# A nanobody against an OB domain, swap by swap

The target was an OB domain-containing protein, and the sequence used may be just one domain of it.

Target sequence: MRAYLEGVHMNDRIFYKEKSLKEVDVEKDDRIKVLGTIVNLDYENSSFDIDDSSGRTTVIVKNSELMKGLKLGQFVRVFGRVVPYEGGFEIIADLIQDMNNLNKEILKEYLELKKSLKA

Starting nanobody: QVQLVESGGGLVQAGGSLRLSCTASGRTIKYYSMAWFRQAPGKERDRVSAISVFGDIIWYHDSVKGRFTISRDNAKNTVYLQMNSLKPEDTAVYYCAAARGARIFFRNVYSYWGQGTQVTVSS

Co-folded model of the target and the binder:
Amino acid sequence: MRAYLEGVHMNDRIFYKEKSLKEVDVEKDDRIKVLGTIVNLDYENSSFDIDDSSGRTTVIVKNSELMKGLKLGQFVRVFGRVVPYEGGFEIIADLIQDMNNLNKEILKEYLELKKSLKA
Amino acid sequence: QVQLVESGGGLVQAGGSLRLSCTASGRTIKYYSMAWFRQAPGKERDRVSAISVFGDIIWYHDSVKGRFTISRDNAKNTVYLQMNSLKPEDTAVYYCAAARGARIFFRNVYSYWGQGTQVTVSS
Repeated sequence: MRAYLEGVHMNDRIFYKEKSLKEVDVEKDDRIKVLGTIVNLDYENSSFDIDDSSGRTTVIVKNSELMKGLKLGQFVRVFGRVVPYEGGFEIIADLIQDMNNLNKEILKEYLELKKSLKA
Repeated sequence: QVQLVESGGGLVQAGGSLRLSCTASGRTIKYYSMAWFRQAPGKERDRVSAISVFGDIIWYHDSVKGRFTISRDNAKNTVYLQMNSLKPEDTAVYYCAAARGARIFFRNVYSYWGQGTQVTVSS
């Protein structure tokens, strides 16, 4: 029997609350999703900084191979867990989505989902 | 104000096993990333293994991968290093280290250190 720690179906079992970085409450928030721009890459330490105009924080990337696909200035959505750190917080990423070339199909899907949640 | 105490070191023959423990006091290690370092005589201290706050990120130095296993038990405020298939090259003082937050890959973030425990592997 093989057992190892690995990312699993995040959307099937786990809810991530949409937050801006300024809105994060380290005492109440656990799993969040944040939309922002990569403004600093640290390949040696498997991390980057995300900036969403309201704030900036460090994102820890679990699988360092994923760092090779990240670029400075890339627009991303990070699904992750909040960790208290020195008067603020960091995020351990569960999933990083490339949003840099958000196309019309993705935008339409998002808008339709918003409408259905109001219905 | 985290104080770390290592135990479980000693003399063991090549091919043998040891389990190191690092018990913290003063504060819970719940929000700390933990690591084991080792230092052989005349060499610089080198990181052996690390484990993140949630235990979901684990790192091993290539020289110990497959032989050593790091784990944590937050209820006992303790981190373990199970060392199997020990080699003479594993002889060193082993140190437990703690860093607040999630920065498991950062080598220079560890603020709290134990006094170390000697591991000696004889031929």

The site lay mostly on the target's β-strands. It had a nonpolar patch formed by V83, P84 and I92, with the charged residues K62, R81, E90 and D94 nearby, and it extended past T58 and I60 to S46 and the loop residue N45. Numbering runs sequentially along each chain and follows no antibody scheme. All structures and binding effects described here were computed, not measured.

In the starting nanobody, Y31 of CDR1 rested on target P84. In CDR2, V53 touched target V83, F54 lay across R81, V83 and I92, and both D56 and I57 met target K62. CDR3 set A102 against the nonpolar patch, R103 against target T58 and E90, and F105 and F106 against target N45.

## CDR2 and CDR3 across the strands

Round 1 tried G101->K + A102->G in CDR3, which was predicted to be deleterious, so the starting design stayed. Binder G101 had only grazed target V83, P84, Y85 and E90, while A102 had sat on V83 and I92 and made a backbone hydrogen bond to E90. The variant could not be placed reliably on the target. Lysine may have been too bulky, or glycine may have removed a useful methyl group and loosened the loop.

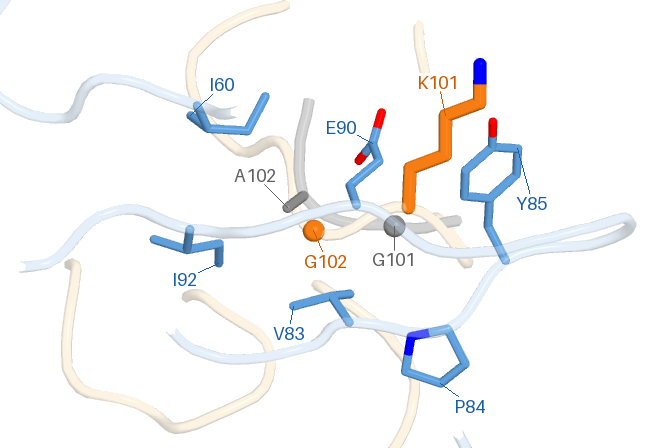
G101->K + A102->G near target V83, P84, Y85, E90 and I92, with old side chains in gray, new ones in orange and target residues in blue. Throughout, dashed lines are the polar contacts of just the one model drawn; the description keeps to bonds found in a majority of the models.

In round 2, the CDR2 pair V53->Y + D56->E was also predicted to be deleterious and was dropped. Binder V53 had leaned on target V83, and D56 had formed a salt bridge with K62 while lying close to the like charge of D94. No trustworthy binding geometry emerged for the variant. Both swaps lengthened a side chain at the interface, so crowding was plausible, but neither could be blamed individually.

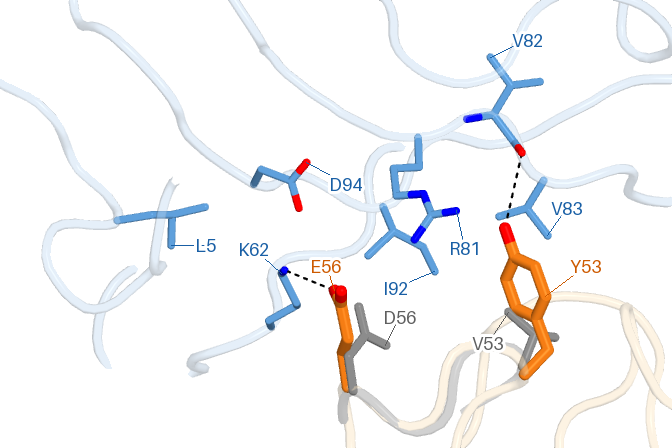
V53->Y + D56->E, shown with target K62, R81, V83, I92 and D94.

Round 3 brought A99->K + F106->H in CDR3, a pair predicted to be beneficial, and this became the best design so far. Binder position 99 made no lasting target contact with either side chain. At 106, the packing of phenylalanine against target N45 gave way to a backbone hydrogen bond with that residue. Elsewhere, binder D56 gained a salt bridge to target R81, and R103 shifted its packing from target E90 to I60. Histidine may have suited the polar loop better, although its share could not be separated from that of the lysine.

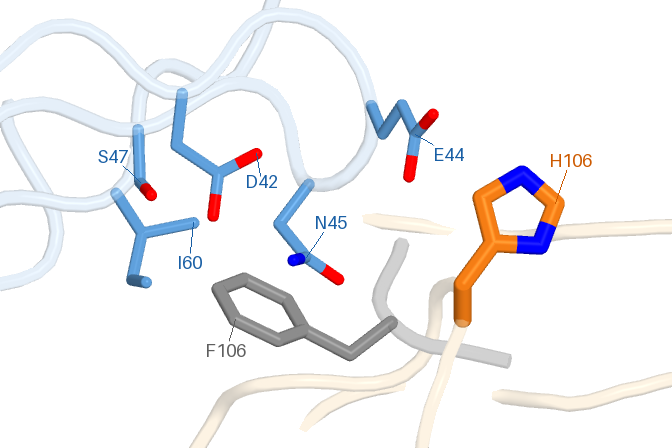
F106->H beside target D42, E44, N45 and I60.

I57->V + R103->F, in round 4, was predicted to be strongly deleterious and was not kept. Binder I57 had lain against target I60 and K62. R103 had packed against target T58 and I60, hydrogen-bonded to T58, and held E90 through both a salt bridge and a backbone hydrogen bond. The variant had no dependable pose. Phenylalanine could supply neither the charge nor the side-chain hydrogen bonds of arginine, a likely cost, though the shorter side chain at 57 may have contributed.

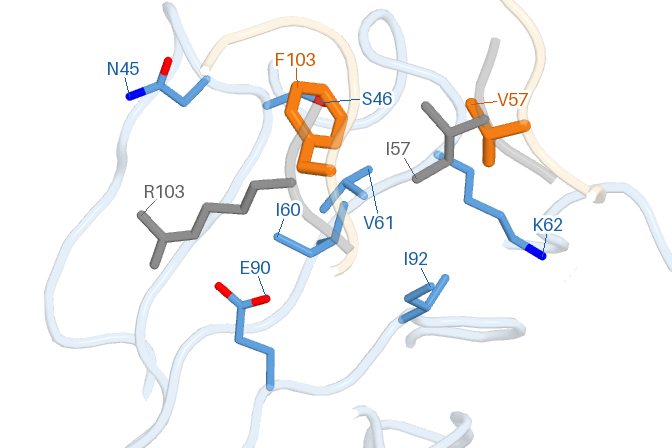
I57->V + R103->F, with target I60, K62, E90 and I92 among the residues drawn.

## The rim and the residues behind the binding face

Round 5 made the single swap S111->T, which was predicted to be neutral and left the best design so far unchanged. Neither residue at this position near the end of CDR3 held a steady contact with the target, so the added methyl group apparently had little to act on.

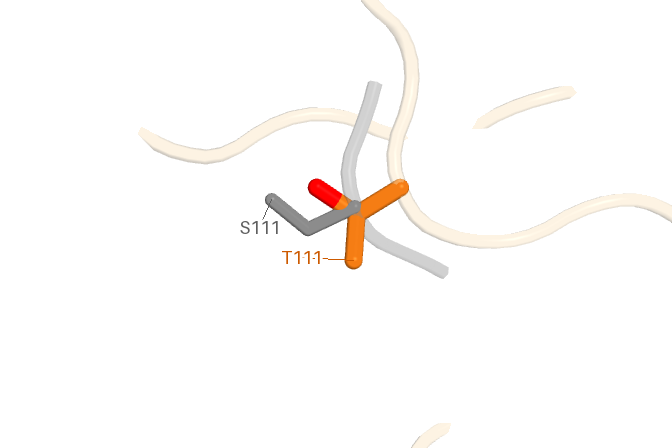
S111->T in the binder, with no target residue close enough to be drawn.

The prediction for I58->T in round 6 was likewise neutral, and isoleucine stayed. Although it followed the contacting I57 in CDR2, binder residue 58 did not engage the target in either form, and it tolerated a smaller, more polar side chain.

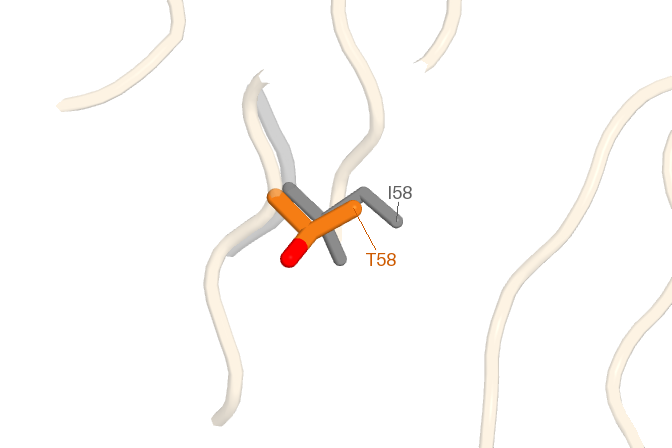
I58->T in the binder, with no target residue near enough to show.

In round 7, H106->N was predicted to make no real difference and was not adopted. The binder's histidine had made a backbone hydrogen bond to target N45, whereas asparagine touched and hydrogen-bonded to the neighbouring E44. One polar contact with this loop seemed about as good as another.

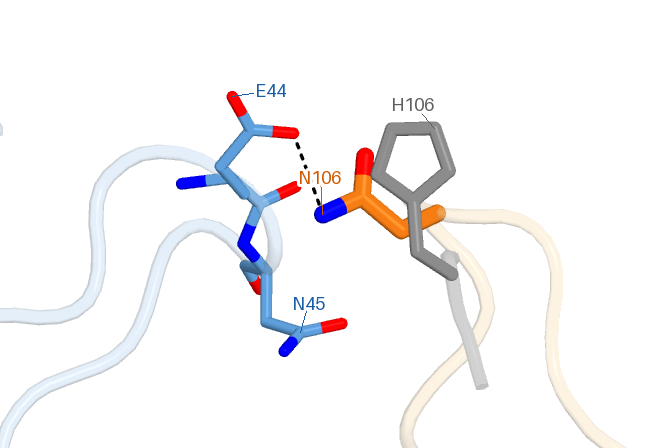
H106->N next to target E44 and N45.

Round 8 combined T28->S + S33->V in CDR1. The pair was predicted to be beneficial and was carried forward. Neither position had a persistent target contact before or after. Binder R103 moved its packing from target I60 back to E90, and D56 stopped packing against target K62. An indirect effect on loop shape was possible, but the contacts did not explain the gain or show which swap mattered.

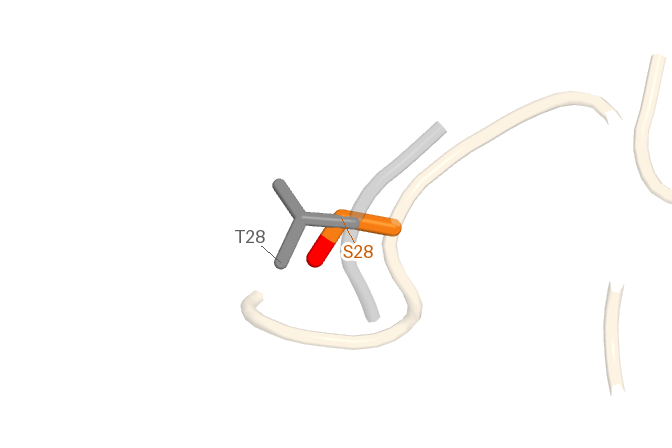
T28->S in the binder, with no target residue within drawing distance.

With V109->G, round 9 gave another change predicted to be beneficial, and it joined the best design so far. This CDR3 position made no stable contact with the target as valine or as glycine, yet binder F105 regained a contact with target I60 that the starting design had shown. Glycine permits backbone angles that valine resists, so it may have let the loop settle more comfortably.

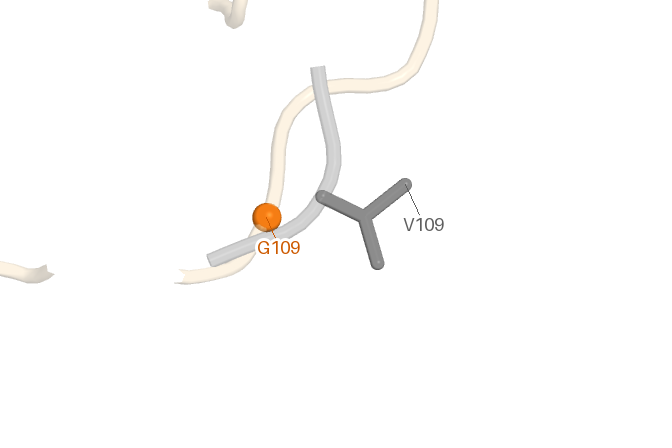
V109->G in the binder, too far from the target for any of its residues to be drawn.

## The nonpolar patch and its polar flanks

Round 10 paired V53->Y + F105->M, which was predicted to be strongly deleterious and was discarded. Binder V53 had touched target V83, and the ring of F105 had covered N45, S46 and I60. The variant found no convincing position on the target, as in round 2, which also had tyrosine at 53. That cast suspicion on a large ring there, but each time a second swap had come with it.

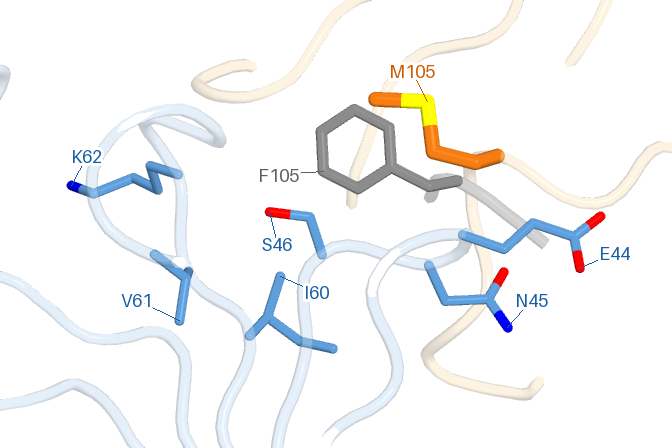
F105->M among target E44, N45, S46 and I60.

I57->Q + H106->N followed in round 11, with a strongly deleterious prediction, and was set aside. Binder Q57 still lay against target K62 and added a hydrogen bond to its backbone, while N106 hydrogen-bonded to N45, where histidine had been packing. Meanwhile, binder R103 lost both its hydrogen bond and its packing with target T58, and F105 left I60. The new hydrogen bonds apparently did not make up for those losses. Since H106->N alone had been neutral, glutamine at 57 was the likelier cause, though that test had used an earlier design.

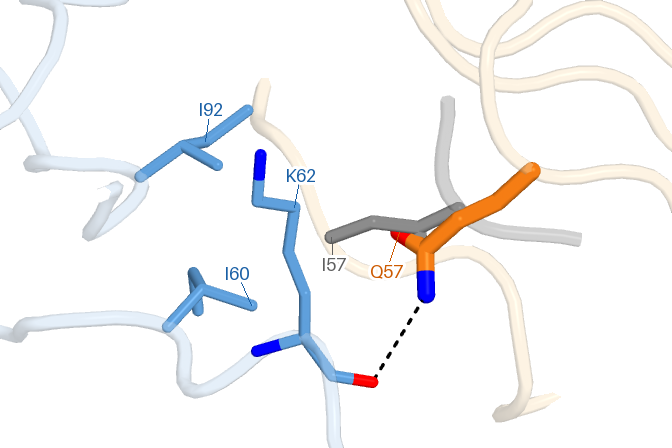
I57->Q, shown with target I60, K62 and I92.

Round 12 tested V53->P alone. It was predicted to be beneficial and gave the new best design so far. Proline kept the contact with target V83, while binder Y31 gained its own contact with V83 and H106 gained a hydrogen bond to target N45. The salt bridge from binder D56 to target R81 disappeared, as did the contact of F105 with I60, so neither seemed essential. Proline, compact and nonpolar, may have held CDR2 in a shape that fitted the patch.

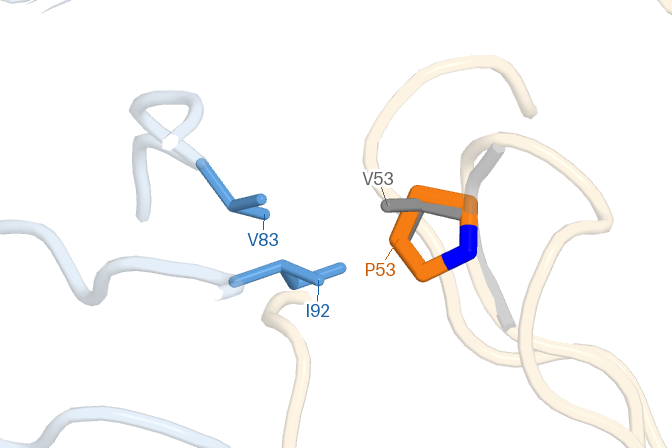
V53->P facing target V83 and I92.

In round 13, R103->P + F105->Y was predicted to be highly deleterious and went no further. Binder R103 had supplied the hydrogen bond to target T58 and the salt bridge to E90, and F105 had rested on N45 and S46. The variant's placement was too uncertain to read new contacts. Proline could not replace arginine's polar interactions and may have bent CDR3, while the effect of the tyrosine hydroxyl remained unknown.

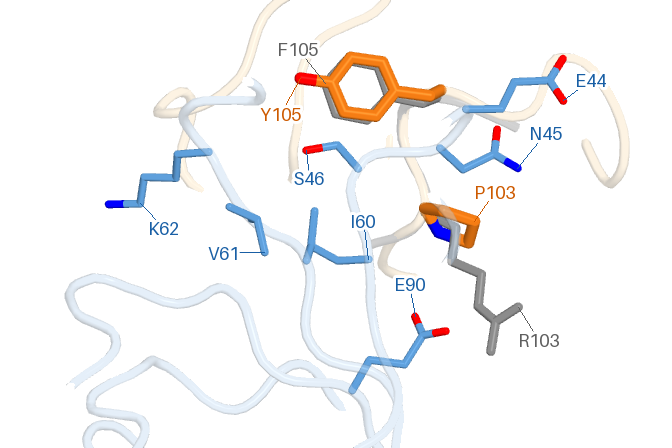
R103->P + F105->Y, with the variant laid onto the earlier design's pose near target N45, S46, I60 and E90.

P53->L, the swap of round 14, was predicted to be strongly deleterious, so proline stayed. Leucine still touched target V83, but binder Y31 no longer did. That was a small change in contacts for so large an effect. With proline favored over valine, leucine disfavored and both tyrosine variants faring badly, the position seemed to call for a compact side chain, and perhaps a restrained backbone, beyond simple hydrophobicity.

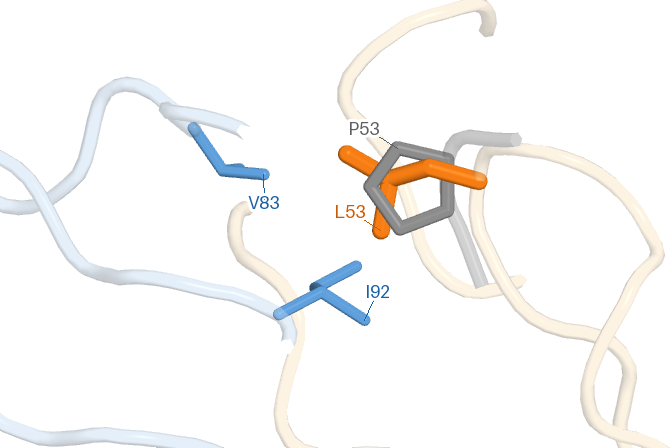
P53->L beside target V83 and I92.

Round 15 isolated F105->M, which was predicted to be deleterious and was rejected. The binder's phenylalanine had spanned target N45 and S46, whereas methionine reached only N45. A flat, rigid ring probably covered this surface better than a flexible chain could. This swap may therefore have accounted for part of the loss in round 10.

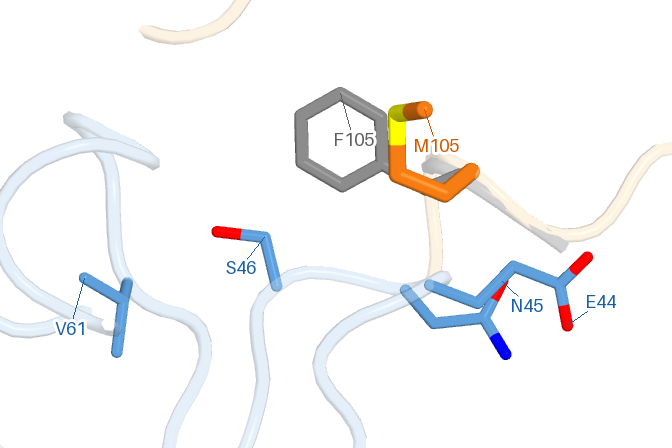
F105->M with target E44, N45, S46 and V61.

For D56->Y in round 16, the prediction was again deleterious, and aspartate was retained. Binder D56 had touched target K62 and formed a salt bridge with it, despite the nearby negative charge of D94. Tyrosine removed that repulsion, hydrogen-bonded to target R81 and lay against R81 and I92, and binder P53 also reached I92. It gave up the contacts with K62, however. The charge pair may have been worth more than the new packing, or the larger residue may have fitted less comfortably.

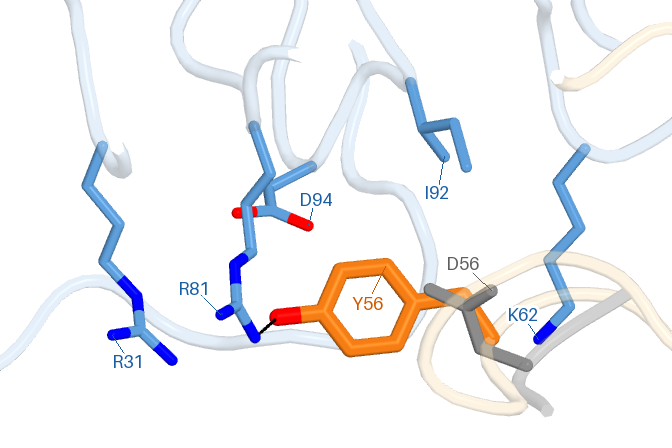
D56->Y among target K62, R81, I92 and D94.

Round 17 tried F54->M + R103->G, which was predicted to be strongly deleterious and was not kept. Binder F54 had stretched over target R81, V83 and I92, while R103 had linked T58 and E90. No reliable complex was obtained for the variant. Losing the ring on the nonpolar patch, losing the charge opposite E90, or both could have been responsible.

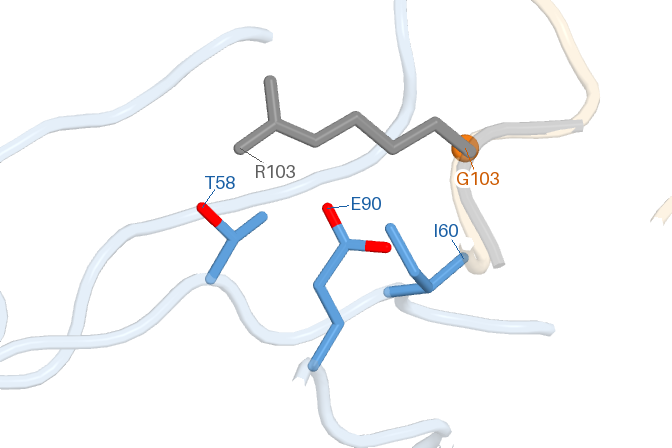
R103->G, with the variant superimposed on the earlier design's pose near target T58, I60 and E90.

## The interface as a whole

The best design overall came from round 12 and carried T28->S + S33->V + V53->P + A99->K + F106->H + V109->G. Together, these swaps were predicted to be strongly beneficial relative to the start, and the interface was modelled with confidence.

Final nanobody: QVQLVESGGGLVQAGGSLRLSCTASGRSIKYYVMAWFRQAPGKERDRVSAISPFGDIIWYHDSVKGRFTISRDNAKNTVYLQMNSLKPEDTAVYYCAAKRGARIFHRNGYSYWGQGTQVTVSS

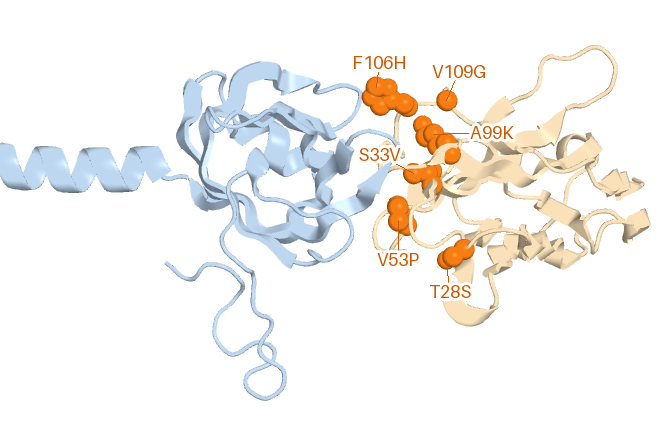
The whole final complex, with the target in pale blue, the binder in pale orange and the side chains that differ from the start as orange spheres.

The predictions favored a close nonpolar fit over target V83, P84 and I92, provided by binder Y31, P53, F54 and A102. The evidence was clearest at 53, where compact proline did best and leucine did much worse. F54 and A102 were changed only in pairs, both unfavorable, and Y31 was never varied.

Around that patch, the favored designs matched the target's charges, with binder D56 opposite target K62, nonpolar I57 beside it, and R103 reaching target E90 and T58. Every variant lacking that arginine fared far worse, although each also carried a second swap. Near target N45 and S46, the predictions preferred phenylalanine to methionine at binder position 105 and accepted a polar histidine or asparagine at 106.

Away from the contacts, the predictions favored glycine at binder position 109 and the S28 and V33 pair, perhaps for their effects on loop shape. They argued against bulk at 53 or 56, against giving up the arginine at 103 or the ring at 105, and against new hydrogen bonds that came at the expense of the established contacts with target K62 and T58.